# Designing a minibinder against a YwqK family antitoxin

The target is a toxin-antitoxin system YwqK family antitoxin from Planctomycetota.

Target sequence: MDAKWLDRDRIDTEIRTVDFSTLIYDHDFGIYCCHGEPFTGVSCGRHADGKLQSIVHHAEGQITGVSVAWYPNGQIKHYSEMHSDTLHGLHMEWANDGTKSTEQRYRRGELLTA

Starting binder: LEELIRIAEENESPKAVEALKKLKPEELDRALGLTKDDVTSVNAFRKDGKVIFHFRMKDGGFRFLTVPD

Backbone model:
Amino acid sequence: MDAKWLDRDRIDTEIRTVDFSTLIYDHDFGIYCCHGEPFTGVSCGRHADGKLQSIVHHAEGQITGVSVAWYPNGQIKHYSEMHSDTLHGLHMEWANDGTKSTEQRYRRGELLTA
Amino acid sequence: LEELIRIAEENESPKAVEALKKLKPEELDRALGLTKDDVTSVNAFRKDGKVIFHFRMKDGGFRFLTVPD
């Protein structure tokens, strides 16, 4: 995992996002759209104080790339590597205190055993 | 599980409703664990012989699950 994802404020400064609420899910095609077109870019959710709650990478309406969430205190909560709407690569979770609780790898949505 | 089905019905997502009804308890636990009550929407669709779930969480993030079709 790239260490930059631990730094929520840096990510907010460096990555341009749209609010996830602006996206519309097309249930027939299984894609996220912006202004009626498949969305490519990064969407976000924000806490009430305006700080990042989550970010999700999209390509042509699919979730592909990185999905990250942070606790209100700024500690990373989960990190997922995605390809074509499925877990593909590293998946990690942390407790609020920064203790890693989960580290898994997936291939095409299938959990790999150690 | 019944709450997730109700959420999917409120989202007008009949595909998610049908997919949720077929989930095994261990699959649901793998995706959500103790966060089952934190789901705000469920999107599900078929792709490449699999059923893919996107669970939107109250924290604005997602949890993901893929199962065989």

Every structure and every effect on binding described here comes from computation, not from experiment.

## Mutant 1

Binder serine 13 and aspartate 59 both change to tyrosine, and phenylalanine 64 to valine. The mutant ranks far lower than the start and cannot be placed reliably on the target. Originally, Phe64 on strand 3 rests against target Ile63, Ser67, Met82 and Leu87, and loop residue Asp59 pairs with target Lys77. Losing either interaction could matter, but the substitutions are not separated.

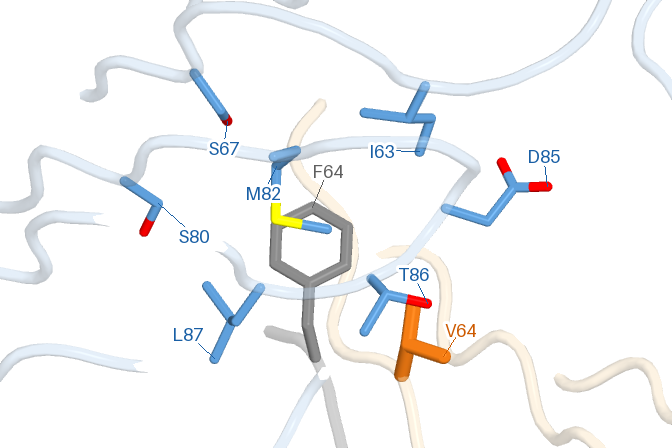
Phenylalanine 64 to valine near target Ile63, Met82 and Leu87, with the old side chain gray, the new one orange and target residues blue. The close-ups each come from a single predicted structure, whose polar contacts are dashed; the description keeps to bonds found in a majority of the models.

## Mutant 2

Changing binder phenylalanine 45 to asparagine, lysine 47 to glycine and glycine 60 to tyrosine is expected to hurt greatly. No dependable complex emerges. Strand 1 gives up a ring that covers target Tyr25, Gly30 and Asp85, and a lysine that bonds to target Gln62, Ser84 and Asp85, while strand 3 acquires a bulky side chain.

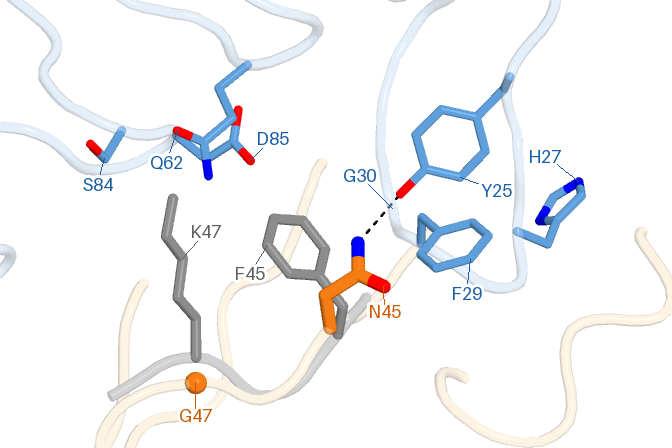
Phenylalanine 45 to asparagine and lysine 47 to glycine, near target Tyr25, Gln62 and Asp85.

## Mutant 3

On its own, binder glycine 60 to arginine ranks far lower, leaving the binding mode uncertain. Gly60, on strand 3, hydrogen-bonds through its backbone to target Ser54. Such a close approach probably leaves no room for a large side chain, which would also fit the tyrosine in mutant 2.

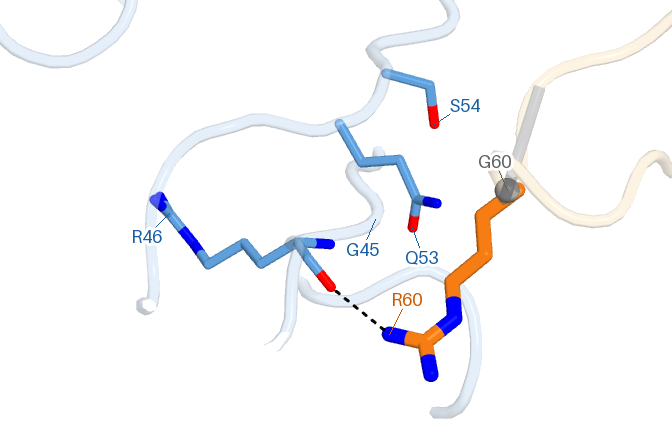
Glycine 60 to arginine, near target Gln53 and Ser54.

## Mutant 4

With binder leucine 32 to proline, the modelled interaction gets stronger, and this becomes the running best. The loop leucine has no lasting contact, whereas proline nestles against target Leu87, His91 and Tyr106. The backbones of binder Gly33 and Lys58 gain hydrogen bonds to target Glu93 and Gln53 respectively, although binder Arg63 loses its salt bridge to that glutamate. Proline's ring may hold the loop in shape while supplying a compact nonpolar surface.

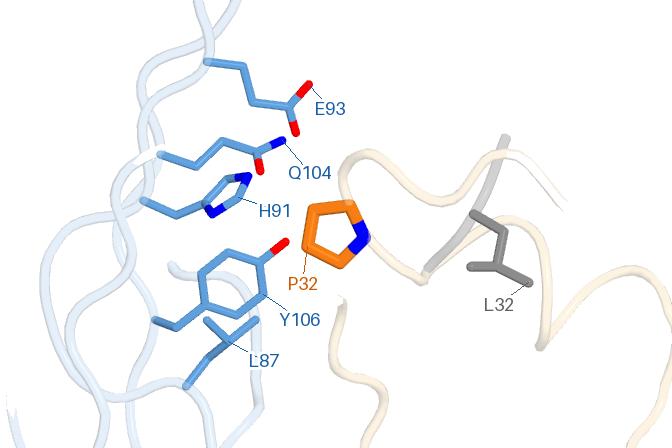
Leucine 32 to proline near target Leu87, His91 and Tyr106, with the old binder overlaid on the new pose.

## Mutant 5

This mutant changes binder serine 13 to asparagine, phenylalanine 45 to lysine and arginine 56 to lysine. It ranks higher, and all three are carried forward. Lys45 keeps contact with target Gly30 and Asp85, adding a hydrogen bond to the former's backbone and a salt bridge to the latter, as binder Lys47 loses its own bridge there. Asn13 sits more snugly against target His27, and Lys56 still meets target Phe20. The new charge pair is a plausible contributor, though it is not tested alone.

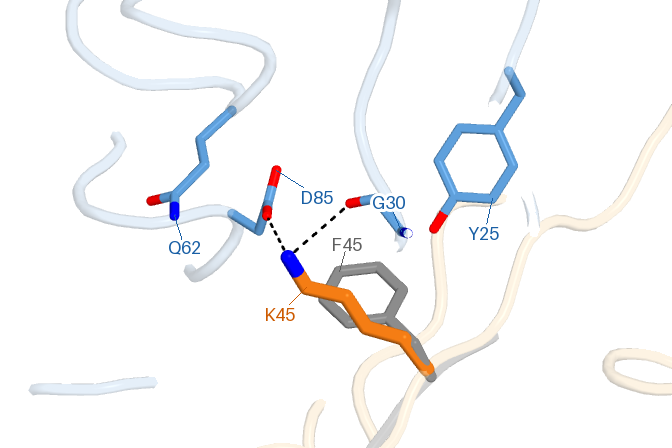
Phenylalanine 45 to lysine, near target Tyr25, Gly30 and Asp85.

## Mutant 6

Binder proline 32 to leucine, glycine 33 to serine and isoleucine 52 to alanine together make the modelled interaction much weaker. The loop loses both its packing and its hydrogen bond to target Glu93. On strand 2, the short alanine scarcely reaches target Asp85 and Thr86, which isoleucine covers.

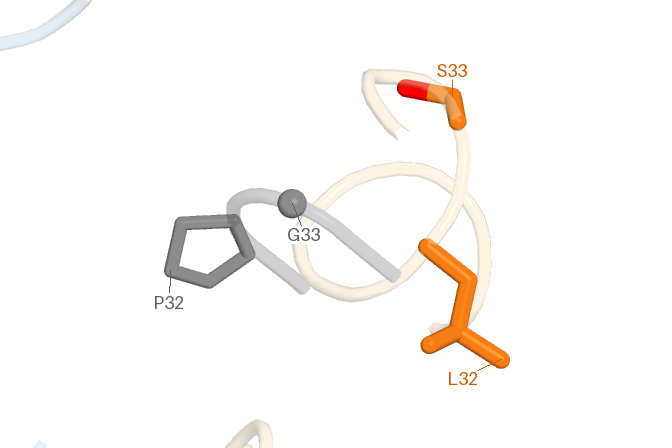
Proline 32 to leucine and glycine 33 to serine, with the old binder overlaid on the new pose.

## Mutant 7

Binder asparagine 43 to isoleucine, on strand 1, is expected to hurt. Isoleucine lies against target Tyr25 and Tyr32 but cannot reproduce asparagine's hydrogen bond to the latter, and some packing elsewhere is lost. Even beside aromatic rings, a hydrogen-bonding side chain seems preferable here.

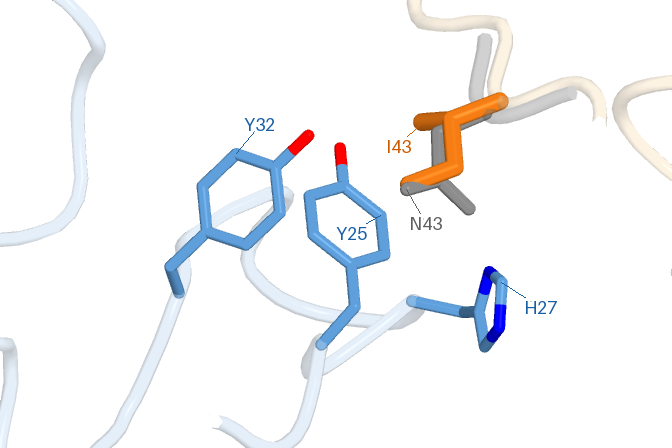
Asparagine 43 to isoleucine, near target Tyr25, His27 and Tyr32.

## Mutant 8

Binder alanine 31 to glycine ranks lower. Neither version of this loop residue touches the target consistently, so the contacts do not explain the result.

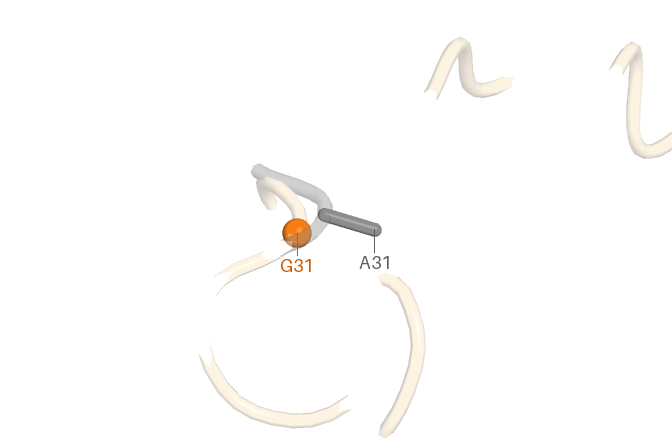
Alanine 31 to glycine in the binder.

## Mutant 9

When binder proline 32 changes to glutamate, alanine 44 to tyrosine and glycine 61 to threonine, the modelled interaction weakens sharply. Each gains contacts: Glu32 hydrogen-bonds to target Gln104 and Tyr106, the Tyr44 backbone bonds to target Tyr25, and Thr61 meets target Ala69 and His78. These apparently fail to repay the loss of the proline's packing and of hydrogen bonds from binder Lys15, Gly33 and Asn43.

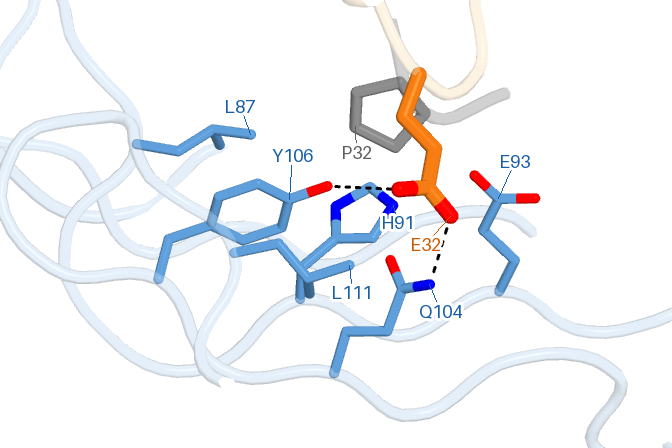
Proline 32 to glutamate, near target Leu87, His91, Gln104 and Tyr106.

## Mutant 10

Binder glycine 33 to proline ranks far lower. The backbone hydrogen bond to target Glu93 disappears, as does packing by binder Asn13 against target His27 and by binder Phe64 against target Ser67. Proline lacks an amide hydrogen and restricts the backbone, which may suit the loop poorly in this particular sequence.

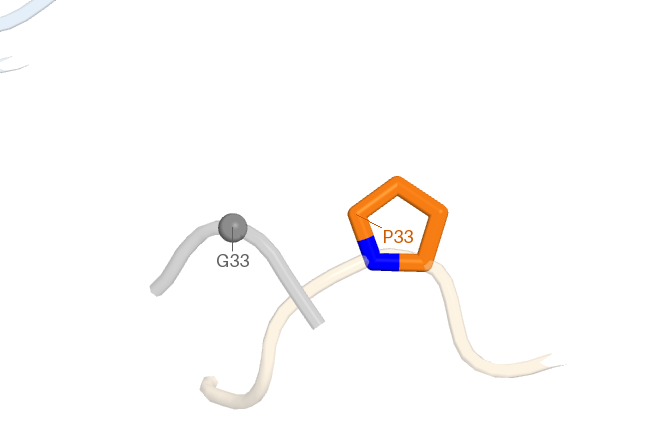
Glycine 33 to proline, with the old binder overlaid on the new pose.

## Mutant 11

The combination of binder asparagine 13 to proline, phenylalanine 62 to tyrosine and phenylalanine 64 to valine is expected to hurt. Pro13 still meets target His27, and Tyr62 exchanges target Phe20 for target Tyr32. Val64 retains only Met82 from the target patch that phenylalanine spans. Valine is probably too small for this largely nonpolar surface, consistent with mutant 1.

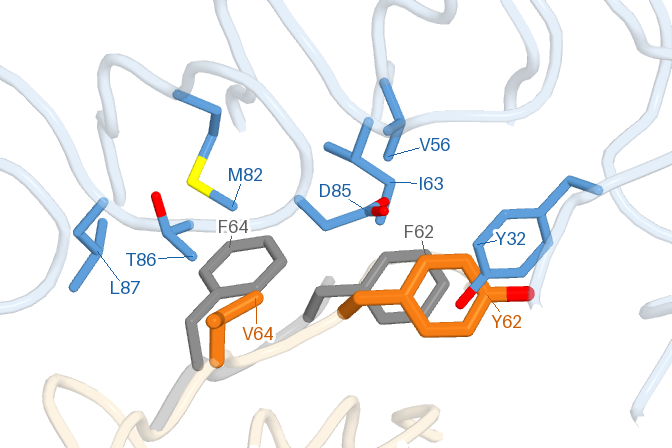
Phenylalanine 64 to valine and phenylalanine 62 to tyrosine, near target Tyr32, Val56, Ile63 and Met82.

## Mutant 12

Here binder proline 32 changes to aspartate, lysine 47 to asparagine, lysine 56 to tyrosine and aspartate 59 to serine. The modelled interaction gets weaker. Asp32 hydrogen-bonds to target His91 but gives up the proline's packing and brings a like charge near target Glu93. Ser59 reduces the salt bridge with target Lys77 to a hydrogen bond. Both seem likelier costs than Asn47, which sheds only marginal contacts, or Tyr56, which stays against target Phe20.

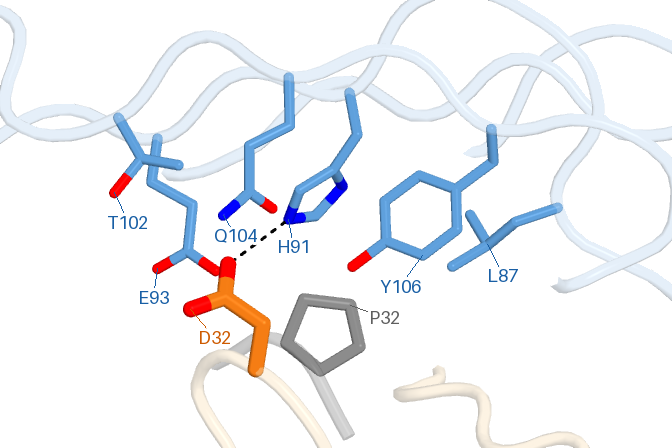
Proline 32 to aspartate, near target His91, Glu93 and Tyr106.

## Mutant 13

A binder carrying lysine 15 to serine, arginine 30 to tyrosine, lysine 45 to threonine and phenylalanine 62 to valine ranks far lower. Its placement is unreliable, so only the old contacts offer clues. Lys15, on helix 2, bonds to the backbone of target His27, Lys45 pairs with target Asp85, and Phe62 covers target Phe20, Val56 and Ile63. Shorter side chains may not reach these partners.

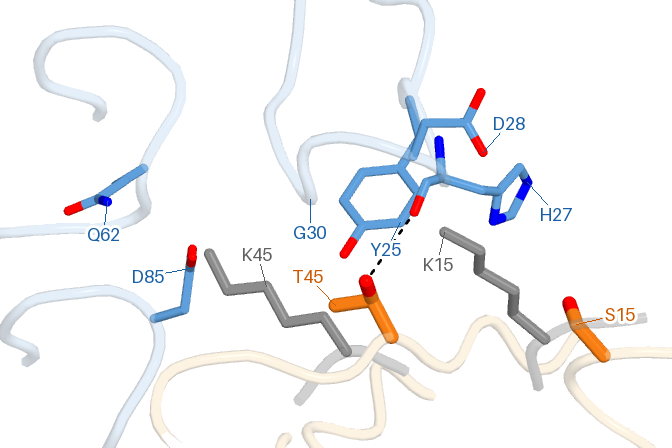
Lysine 45 to threonine and lysine 15 to serine, near target His27, Gly30 and Asp85.

## Mutant 14

Binder glycine 33 to leucine, asparagine 43 to aspartate and phenylalanine 62 to aspartate are together expected to hurt badly. The prediction settles on no trustworthy arrangement. One likely cost is Asp62, which would press a charge against the nonpolar target residues Phe20, Val56 and Ile63.

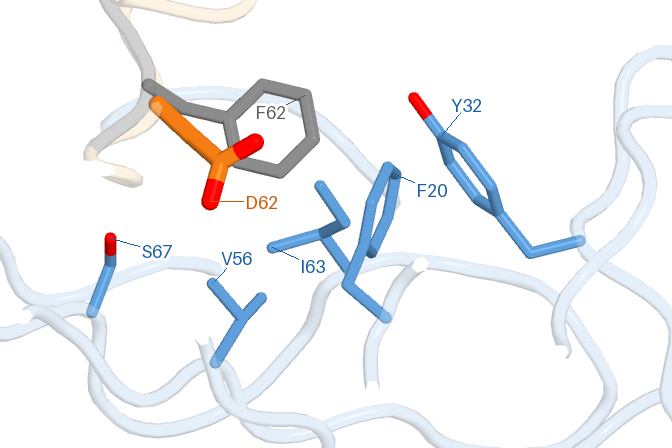
Phenylalanine 62 to aspartate, overlaid on the earlier pose near target Phe20, Val56 and Ile63.

## Mutant 15

With binder lysine 15 to glutamate, asparagine 43 to aspartate, phenylalanine 62 to tyrosine and leucine 65 to isoleucine, the design ranks far lower and has no well-defined position on the target. The new acids may be unwelcome in the region around target Asp28. Tyr62 also adds a hydroxyl to a hydrophobic contact, but the individual effects are unresolved.

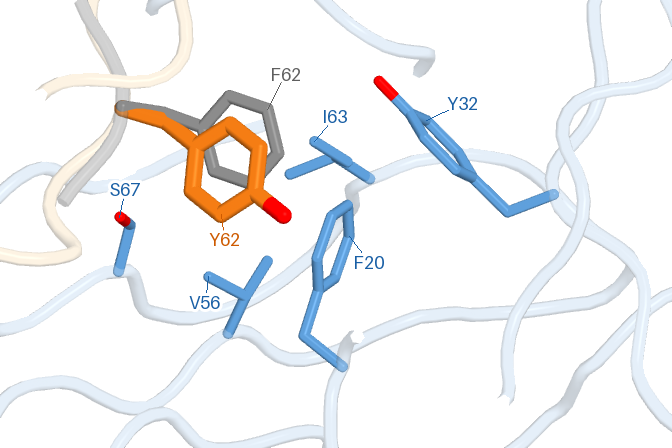
Phenylalanine 62 to tyrosine, overlaid on the earlier pose near target Phe20, Tyr32 and Val56.

## Mutant 16

Binder glutamate 9 changes to lysine, proline 32 to isoleucine, lysine 45 to phenylalanine and arginine 63 to lysine. The modelled interaction gets much weaker. Like leucine, Ile32 fails to engage the target, suggesting that proline offers more than hydrophobicity. Phe45 touches target Tyr25 but forfeits the salt bridge to target Asp85, and a new bridge from Lys63 to target Glu93 does not rescue the mutant.

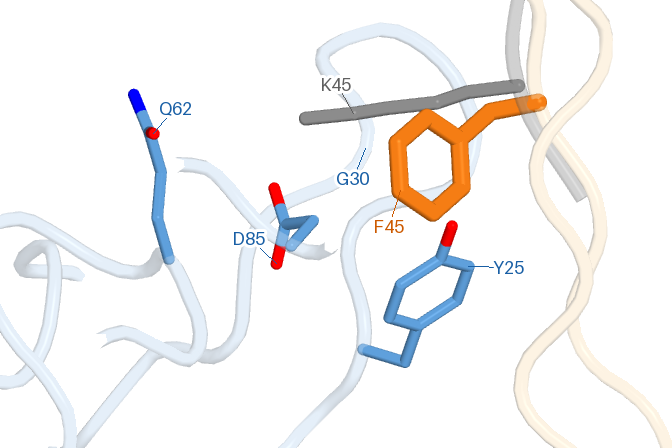
Lysine 45 to phenylalanine, near target Tyr25, Gly30 and Asp85.

## Mutant 17

This mutant changes binder leucine 1 to methionine, alanine 31 to glycine, glycine 33 to proline and arginine 63 to glutamine. It ranks higher and replaces mutant 5 as the running best. Met1 makes no lasting contact, and the other three only graze the target. Elsewhere, binder Lys50 gains a salt bridge to target Glu110, and binder Phe64 reaches target Ser80.

Gly31 and Pro33 each rank lower alone, so their effects depend on context. Perhaps glycine's flexibility accommodates consecutive prolines, or removing the arginine eases repulsion near target Lys77. The contacts do not settle the question.

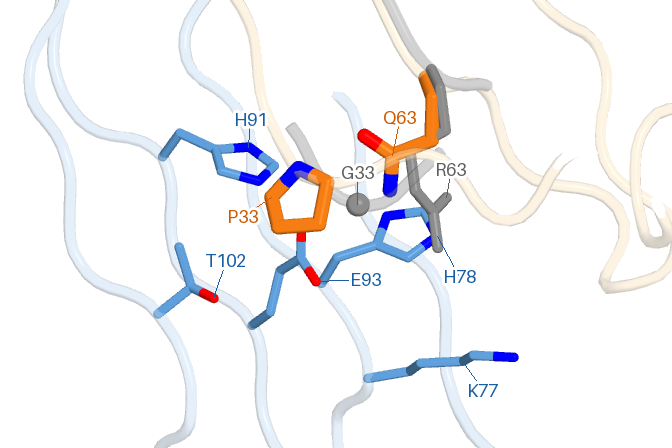
Arginine 63 to glutamine and glycine 33 to proline, near target Lys77, His78 and Glu93.

## Mutant 18

Changing binder lysine 15 to glutamine, glycine 31 to serine, lysine 47 to glutamate and glutamine 63 to glutamate is expected to hurt greatly. The binder shifts, and Gln15 touches target His27 without the former hydrogen bond. Binder Pro32 leaves target Leu87 and His91, and binder Lys50 loses its bridge to target Glu110. Added negative charge facing target Asp85 and Glu93 may contribute.

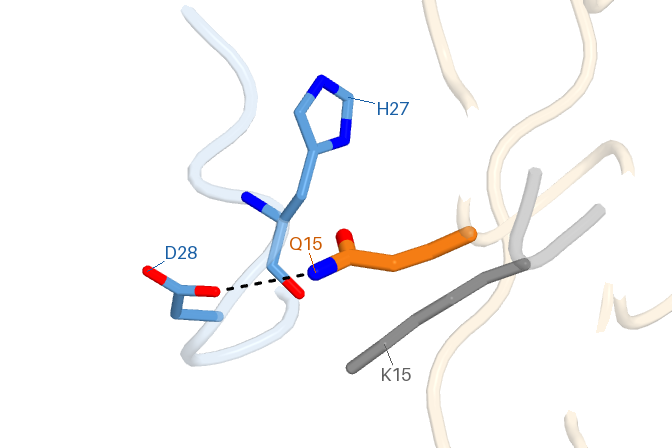
Lysine 15 to glutamine, near target His27 and Asp28.

## What the target wants from a binder

The best design is mutant 17, which builds on mutants 4 and 5. It ranks far higher than the start, and its interface is predicted with confidence.

Final binder: MEELIRIAEENENPKAVEALKKLKPEELDRGPPLTKDDVTSVNAKRKDGKVIFHFKMKDGGFQFLTVPD

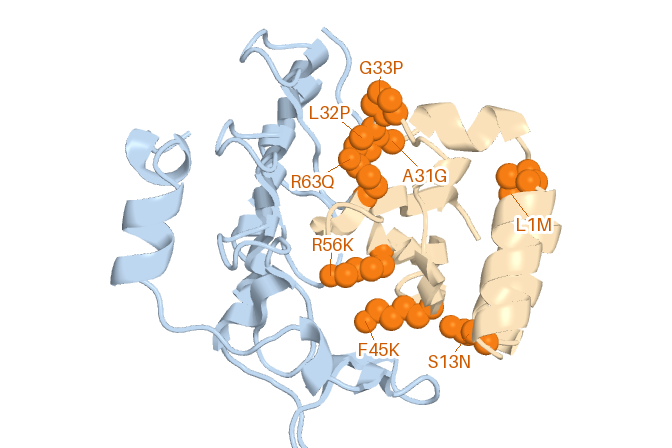
The final complex, with the target pale blue, the binder pale orange and side chains that differ from the start as orange spheres.

The predictions favor large nonpolar rings on binder strand 3: Phe62 against target Phe20, Tyr32, Val56 and Ile63, and Phe64 against the patch around target Met82 and Leu87. Binder Ile52 extends the packing over target Asp85 and Thr86. At binder position 32 they favor proline, the only substitution that ranks higher when tested alone.

Around this packing, they favor matched polar groups. Binder Asn43 and His54 hydrogen-bond to target Tyr32, although His54 is never varied. Binder Lys15 reaches the backbone of target His27, while binder Lys45, Lys50 and Asp59 pair with target Asp85, Glu110 and Lys77 respectively.

The clearest things to avoid in the binder are bulk in place of Gly60 and a nonpolar replacement for Asn43. Combined substitutions also argue, less directly, against shrinking positions 52, 62 or 64 and against placing acids near the target's acidic or hydrophobic patches. Binder Gly31 and Pro33 are favored only in combination, alongside Met1 and Gln63, so these four are best carried as a set.